# Designing a nanobody against a DUF2267 protein

The target is a DUF2267 domain-containing protein from Nostocales. The site combines several helices with an adjoining loop.

Target sequence: MEYEQFLDAASQLPFIPDRETADAAVKAVLGILASKLDEEQAHQLTDNLPEPLNYQRLHSHQARKLPISADEYIAVICEQFKLDDIQASELIQETLRVTKEAVKDKIQELTSRLPADWSALIEAA

Starting nanobody: EVQLVESGGGVVQPGGSLRLSCVASRITYYLFGMAWYRQTPGNQRDWLATINILGGTDYADSVKGRFTVSRDNAKNTVYLQMNSLRPEDTALYYCRDEMSDYWGQGTLVTVSS

Backbone model:
């Protein structure tokens, strides 16, 4: 799985105006997800992702695990990229779809200890 | 590409205060966190503080209680409030977006009597 596939997927969305924004958006979606995960889960996610989507970049070892809900996740993306709830949800879903292709069968183990709202969000993608 | 510009450095007496600013241009990111580092000549950059997406903060022991990191998302700006400054706080101060490998040129803080 190449990083360009993540950028291509985000760039197809009509509200993502350029490649620079797509890059920022992919990193935001996955960085917040990785920060929700514990260290083991974050490695399971990032070990199957292409550069620059590595553990150090996506899961800061100096920051605490984020206590963020799925609704707050959507809200943060809305604020950061000036999107409405539908647009932010589409961006998250599209990025997670490509992520699930990269991690394949490991997605179930990755989500196994997440709260129901997060598991539902990831499974729907 | 994210561009970060630090400002607010200067010369201050021991016990004084300074407020540093870091403005992010081109794309506003509240991705993973914004962090402050400092560097003295001949040494590696030392991590000082991080502020995450929910406003949660973490600090190096050397500055805990004296420095406060904060952010203003409307202005794409992160601040470092430095109180009770000591001569050993003299350094070039950098901000960093944890999602990029980009560093600015920094802003110099000199603490001397």
């Amino acid at each position: 799985m190449e990083y360009e596939q993540f950028l291509d997927a985000a760039s197809q969305l009509p509200f993502i105006p350029d490649r620079e924004t797509a890059d920022a958006a992919v990193k935001a979606v996955l960085g917040i997800l990785a920060s929700k995960l514990d260290e083991e889960q974050a490695h399971q996610l990032t070990d199957n992702l292409p550069e620059p989507l590595n553990y150090q970049r996506l899961h800061s070892h100096q920051a605490r695990k984020l206590p963020i809900s799925a609704d707050e996740y959507i809200a943060v993306i809305c604020e950061q990229f000036k999107l409405d709830d539908i647009q932010a949800s589409e961006l998250i879903q599209e990025t997670l779809r490509v992520t699930k292709e990269a991690v394949k069968d490991k997605i179930q183990e990755l989500t196994s200890r997440l709260p129901a709202d997060w598991s539902a969000l990831i499974e729907a993608a | 590409e994210v561009q970060l510009v630090e400002s607010g450095g200067g010369v201050v007496q021991p016990g004084g205060s300074l407020r540093l600013s870091c403005v992010a241009s081109r794309i506003t990111y509240y991705l993973f966190g914004m962090a402050w580092y400092r560097q003295t000549p001949g040494n590696q950059r030392d991590w000082l503080a991080t502020i995450n997406i929910l406003g949660g903060t973490d600090y190096a022991d050397s500055v805990k209680g004296r420095f406060t990191v904060s952010r203003d998302n409307a202005k794409n700006t992160v601040y470092l409030q430095m109180n009770s400054l000591r001569p050993e706080d003299t350094a070039l101060y950098y901000c960093r977006d944890e999602m990029s490998d980009y560093w600015g040129q920094g802003t110099l803080v000199t603490v001397s009597s």

Numbering is sequential along each chain, with no antibody scheme. All structures, and every verdict on binding, are computed rather than measured. Each candidate is compared with the parent, the best design so far.

## 1. T28D/L31V/F32V/I53H

In binder CDR1, T28 grazes target Q80, while L31 and F32 rest on target A28 and G31. CDR2's I53 meets target I32 and V76.

For this binder, these substitutions are predicted to hinder binding. No reliable pose emerges; smaller or more polar side chains may cover the helices poorly.

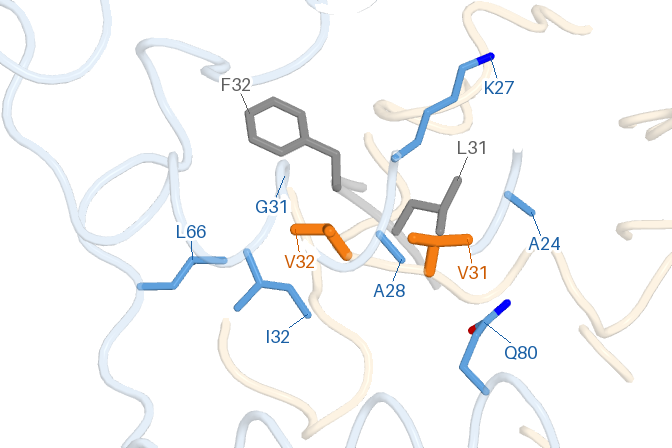
Binder F32V and L31V near target A28, G31 and I32, with old side chains gray, new ones orange and target residues blue. Throughout, dashed lines are the polar contacts of just the one model drawn; the text follows the consensus of the predictions, so the two can differ.

## 2. Y29V/Y30H/F32M/D101S

Binder Y29, Y30 and F32 lie against target A24, Q80 and G31, respectively. CDR3's D101 skims target R57.

After these substitutions, the modelled binder likely binds more loosely. Its placement is uncertain, perhaps because three aromatic contacts change at once.

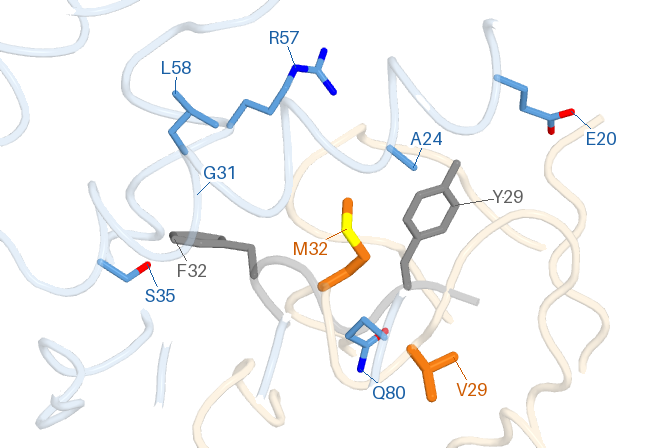
Binder F32M and Y29V, overlaid on the parent's pose, near target A24 and G31.

## 3. Y30I/M99F

Binder Y30 contacts target Q80. CDR3's M99 sits against target K27, R57 and L58, with a backbone hydrogen bond to R57.

Y30I/M99F on the binder: predicted binding down versus the parent. Without a dependable pose, the cause is unclear.

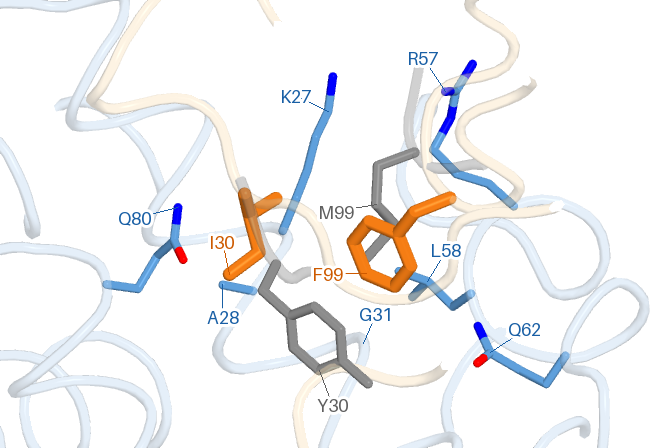
Binder M99F and Y30I near target K27, R57, L58 and Q80.

## 4. E98D/M99E

Binder E98 brushes target R57, next to M99 on target K27, R57 and L58.

For this binder, E98D/M99E is expected to hinder binding. The pose is unresolved. Despite the nearby positive charges, glutamate may be a poor replacement for nonpolar packing.

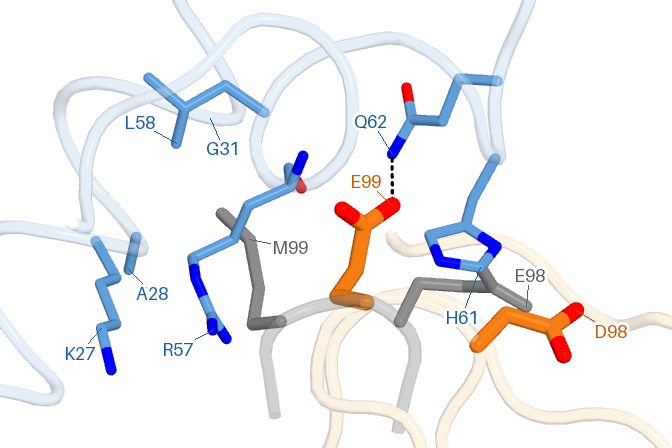
Binder M99E and E98D near target K27, R57 and L58.

## 5. T28Y/Y29F/Y30S/F32H

Binder T28 and Y30 lie by target Q80, Y29 on target A24, and F32 on target G31.

After this CDR1 rewrite, the binder is predicted to bind more loosely. No trustworthy pose is available to explain why.

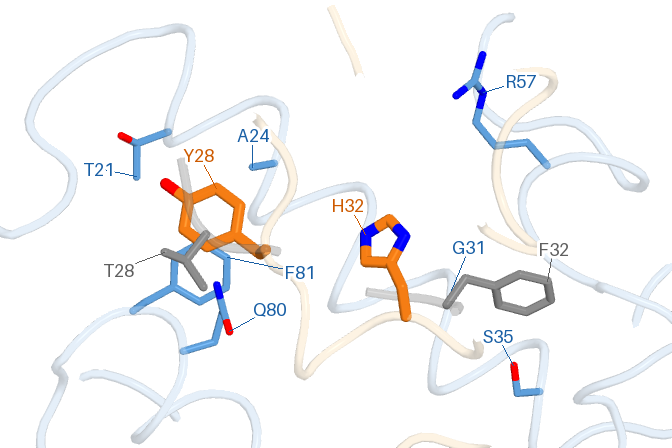
Binder F32H and T28Y near target A24, G31 and Q80.

## 6. G33L/L54I

Binder G33, in CDR1, has no stable partner. CDR2's L54 leans on target I68.

G33L/L54I on the binder: predicted binding sharply up versus the parent. L33 reaches target R64, and I54 meets target L66. Binder F32 leaves target G31, while binder T28 and Y30 gain backbone hydrogen bonds to target K82 and Q80, and Y29 adds target T21. A side chain in place of glycine may help seat CDR1, though neither substitution is tested alone. This becomes the parent.

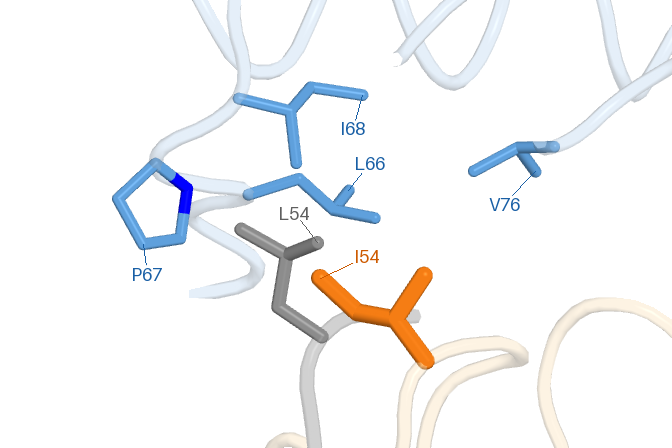
Binder L54I near target L66, I68 and V76.

## 7. Y30I/L31P/M99F/S100G

Binder Y30 covers target E79, Q80 and K82, and L31 grazes Q80. Binder M99 makes backbone hydrogen bonds to target K27 and R57 and packs against K27; S100 skims both.

For this binder, the set is predicted to help binding. F99 spreads across target K27, A28, G31 and L58, keeping the R57 bond. I30 retains the backbone bonds to target Q80, while P31 and G100 stay peripheral. Binder F32 and D101 gain target V76 and R57, although T28, Y29 and L33 each lose a contact.

The ring plausibly fills space left by the target's small alanine and glycine. Y30I/M99F fares poorly in candidate 3, so its value seems to depend on the surrounding residues. All four substitutions carry forward.

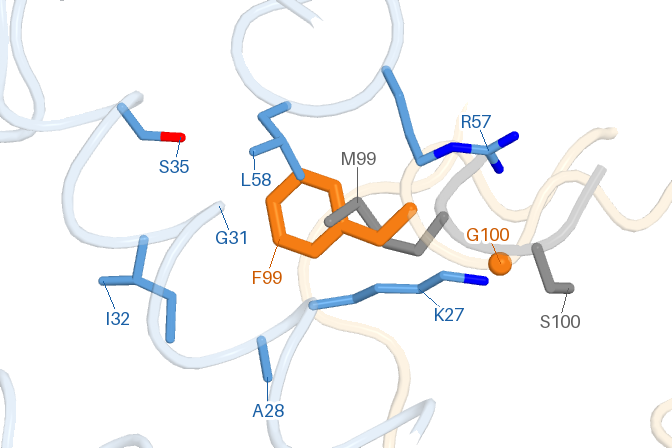
Binder M99F and S100G near target K27, A28, G31 and L58.

## 8. Y29P/F32Y/I53V/G100S

Binder Y29 contacts target A24 and F81; F32 contacts target I32, L66 and V76; I53 contacts target V76 and E79. G100 brushes target K27 and R57.

After these substitutions, the modelled binder likely binds much more loosely. The first three positions keep their partners, but S100 has none, and binder F99 loses target K27, L58 and the R57 bond. Disturbed CDR3 packing may explain the drop.

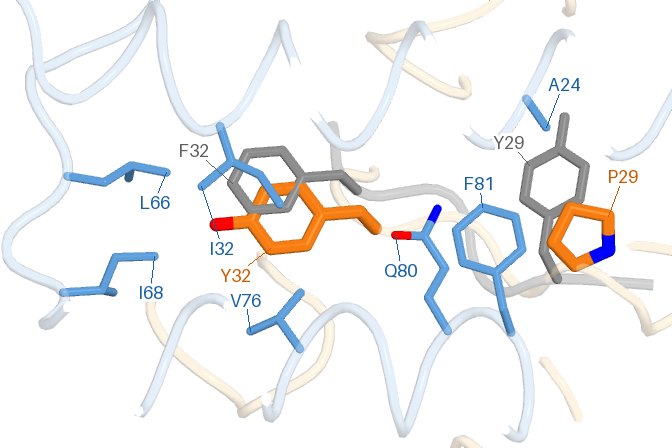
Binder F32Y and Y29P near target A24, I32, V76 and F81.

## 9. I54F/F99D

Binder I54 lightly touches target L66, I68 and V76. F99 covers target K27, A28, G31 and L58.

I54F/F99D on the binder: predicted binding far down versus the parent. F54 packs against target I68 and V76, but D99 keeps only the backbone bond to target R57. As with glutamate earlier, an acid seems ill suited to this largely nonpolar patch.

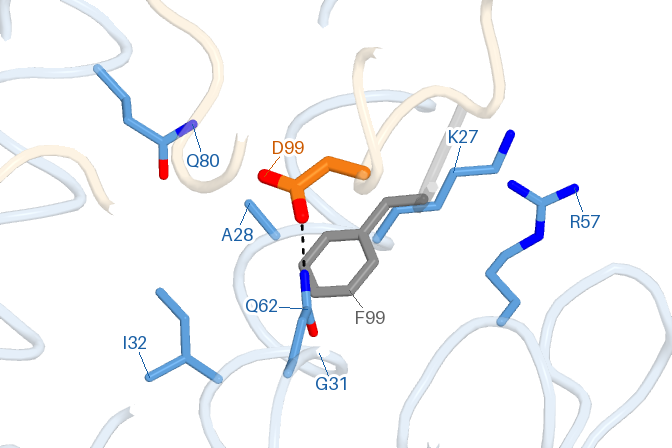
Binder F99D near target K27, A28, G31 and R57.

## 10. Y29R/P31N/F32Y/D58I

Binder Y29 rests on target A24 and F81, and F32 on target I32, L66 and V76. P31 skims target Q80, and CDR2's D58 skims the target's H61–R64 loop.

For this binder, the combination is predicted to hinder binding greatly. R29 hydrogen-bonds to target T21 and I58 reaches target L66, but N31 lacks a partner and Y32 loses L66. The pose shifts, costing binder I30 its backbone pairing with target Q80, and F99 its hold on target R57 and L58. These losses probably outweigh the gains.

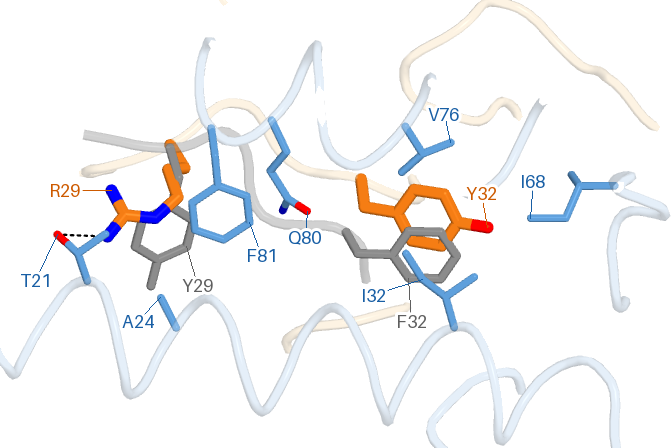
Binder F32Y and Y29R near target T21, I32, V76 and F81.

## 11. Y29I/I30S/D101A/Y102Q

Binder Y29 contacts target A24 and F81, and I30 bonds to target Q80. In CDR3, D101 forms a salt bridge with target R57, and Y102 grazes target E20.

After these substitutions, the binder is expected to bind far more loosely. The pose moves: I29 loses target A24, S30 loses the backbone-to-backbone bond, A101 meets target H61 instead of R57, and Q102 has no steady contact. Binder F99 also loses target A28 and the R57 bond, suggesting that both loops are unsettled.

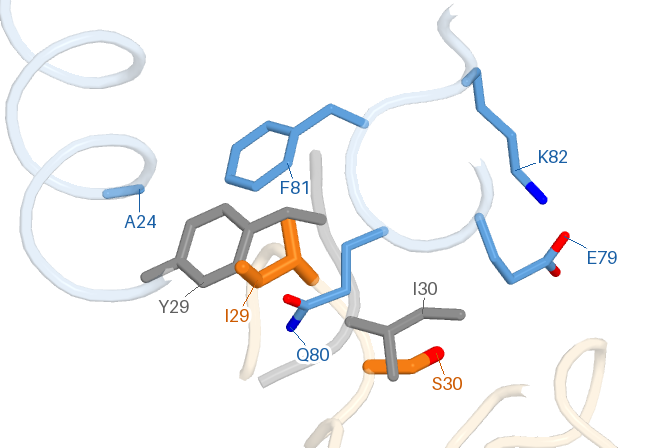
Binder Y29I and I30S near target A24, Q80 and F81.

## 12. Y29W/Y102R

Binder Y29 sits on target A24 and F81, while Y102 only brushes target E20.

Y29W/Y102R on the binder: predicted binding about flat versus the parent, which stays. W29 keeps both partners and adds target E20 and T21; R102 has no lasting contact. Position 29 apparently has room for a larger aromatic.

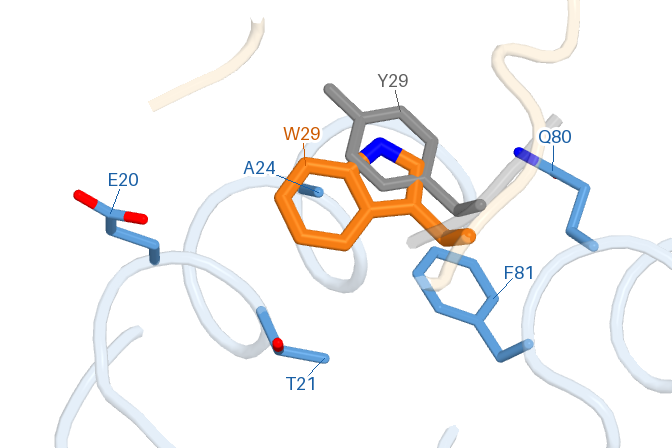
Binder Y29W near target E20, T21, A24 and F81.

## 13. L33T/E98D

Binder L33 packs against target Q62, and E98 hydrogen-bonds to target S60.

For this binder, L33T/E98D is predicted to hinder binding severely. T33 only skims target Q62, and D98 loses the S60 bond. Both replacements may be too short to reach the target loop properly.

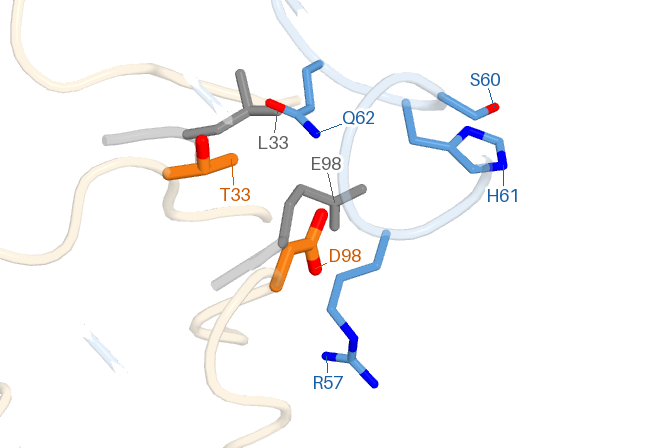
Binder E98D and L33T near target S60, H61 and Q62.

## 14. L33Y/D101S

Binder L33 lies against target Q62, and D101 makes its salt bridge with target R57.

After L33Y/D101S, the modelled binder likely binds tighter. Y33 keeps target Q62 and adds packing and a hydrogen bond with target S35, while S101 only grazes R57. Tyrosine's reach and hydroxyl probably suit this polar spot, and the salt bridge appears dispensable here. This becomes the parent.

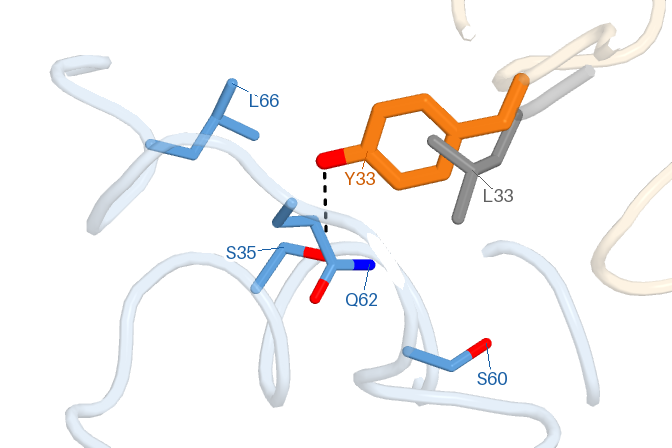
Binder L33Y near target S35 and Q62.

## 15. Y33E/N52Y/D58E/E98D

Binder Y33 spans target S35 and Q62. CDR2's N52 skims target L66, D58 skims target H61–A63, and E98 skims target R57 and H61.

These substitutions on the binder: predicted binding down versus the parent. Y52 packs against target L66, E58 bonds to the backbone of target A63, and D98 stays marginal. E33 has no stable partner, and backbone bonds from binder E1 and G100 to target E20 and R57 disappear. The CDR2 gains seemingly cannot offset these losses.

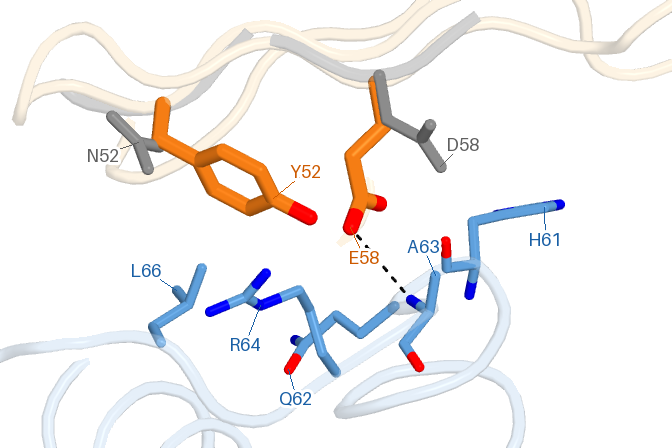
Binder D58E and N52Y near target Q62, A63 and L66.

## 16. I53V/Y102K

Binder I53 contacts target V76, E79 and Q80, and Y102 brushes target E20.

For this binder, I53V/Y102K is expected to hinder binding. V53 keeps only target V76, K102 has no steady partner, and binder Y33 loses its packing, despite new hydrogen bonds elsewhere. Arginine at 102 is tolerated in candidate 12, so the smaller valine is the likelier cause.

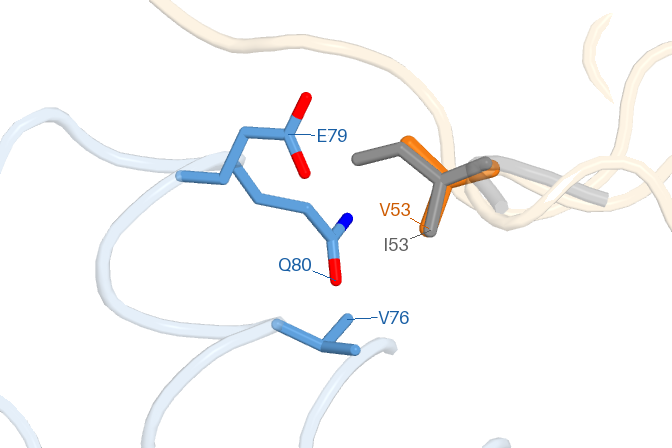
Binder I53V near target V76, E79 and Q80.

## 17. Y29V/F32L/T50S/S101G

Binder Y29 contacts target A24 and F81, and F32 contacts target I32, L66, V76 and Q80. CDR2's T50 and CDR3's S101 graze target H61 and R57, respectively.

After these substitutions, the binder is predicted to bind much more loosely. V29 keeps its partners and S50 and G101 stay peripheral, but L32 loses target I32 and L66. Hydrogen bonds from binder T28, I30 and Y33 also break, suggesting that the two rings help position CDR1.

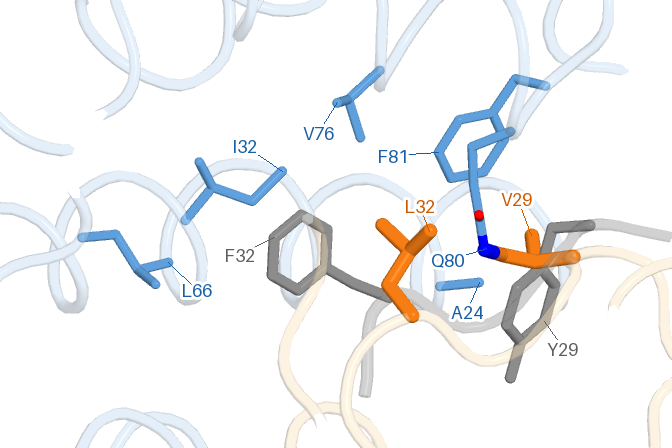
Binder F32L and Y29V near target A24, I32, L66 and F81.

## What the predictions favor

Candidate 14 is the best design, with a confidently modelled interface and far better predicted binding than the start. It carries Y30I/L31P/G33Y/L54I/M99F/S100G/D101S.

Final nanobody: EVQLVESGGGVVQPGGSLRLSCVASRITYIPFYMAWYRQTPGNQRDWLATINIIGGTDYADSVKGRFTVSRDNAKNTVYLQMNSLRPEDTALYYCRDEFGSYWGQGTLVTVSS

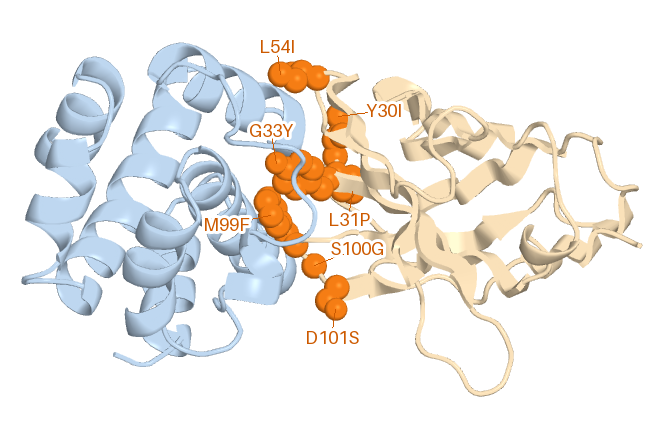
The final complex, with the target pale blue, the binder pale orange and side chains that differ from the start as orange spheres.

The predictions favor two phenylalanines on the target's nonpolar patches: binder F32 against target I32, L66 and V76, and binder F99 across target K27, A28, G31, I32 and L58. Beside them, they favor tyrosine or tryptophan at binder 29 for target A24 and F81, isoleucine at 53 for target V76, E79 and Q80, and tyrosine at 33 to link target S35 and Q62. Backbone hydrogen bonds from binder 30 to target Q80, and from binder 99 to target R57, appear worth preserving.

Changes to avoid are acids at binder 99, small or acidic residues at 33, shortening E98 or I53, and replacing F32, even with tyrosine. Each appears only alongside other substitutions, so individual blame remains an inference. New peripheral contacts are not predicted to repay the loss of the central ones.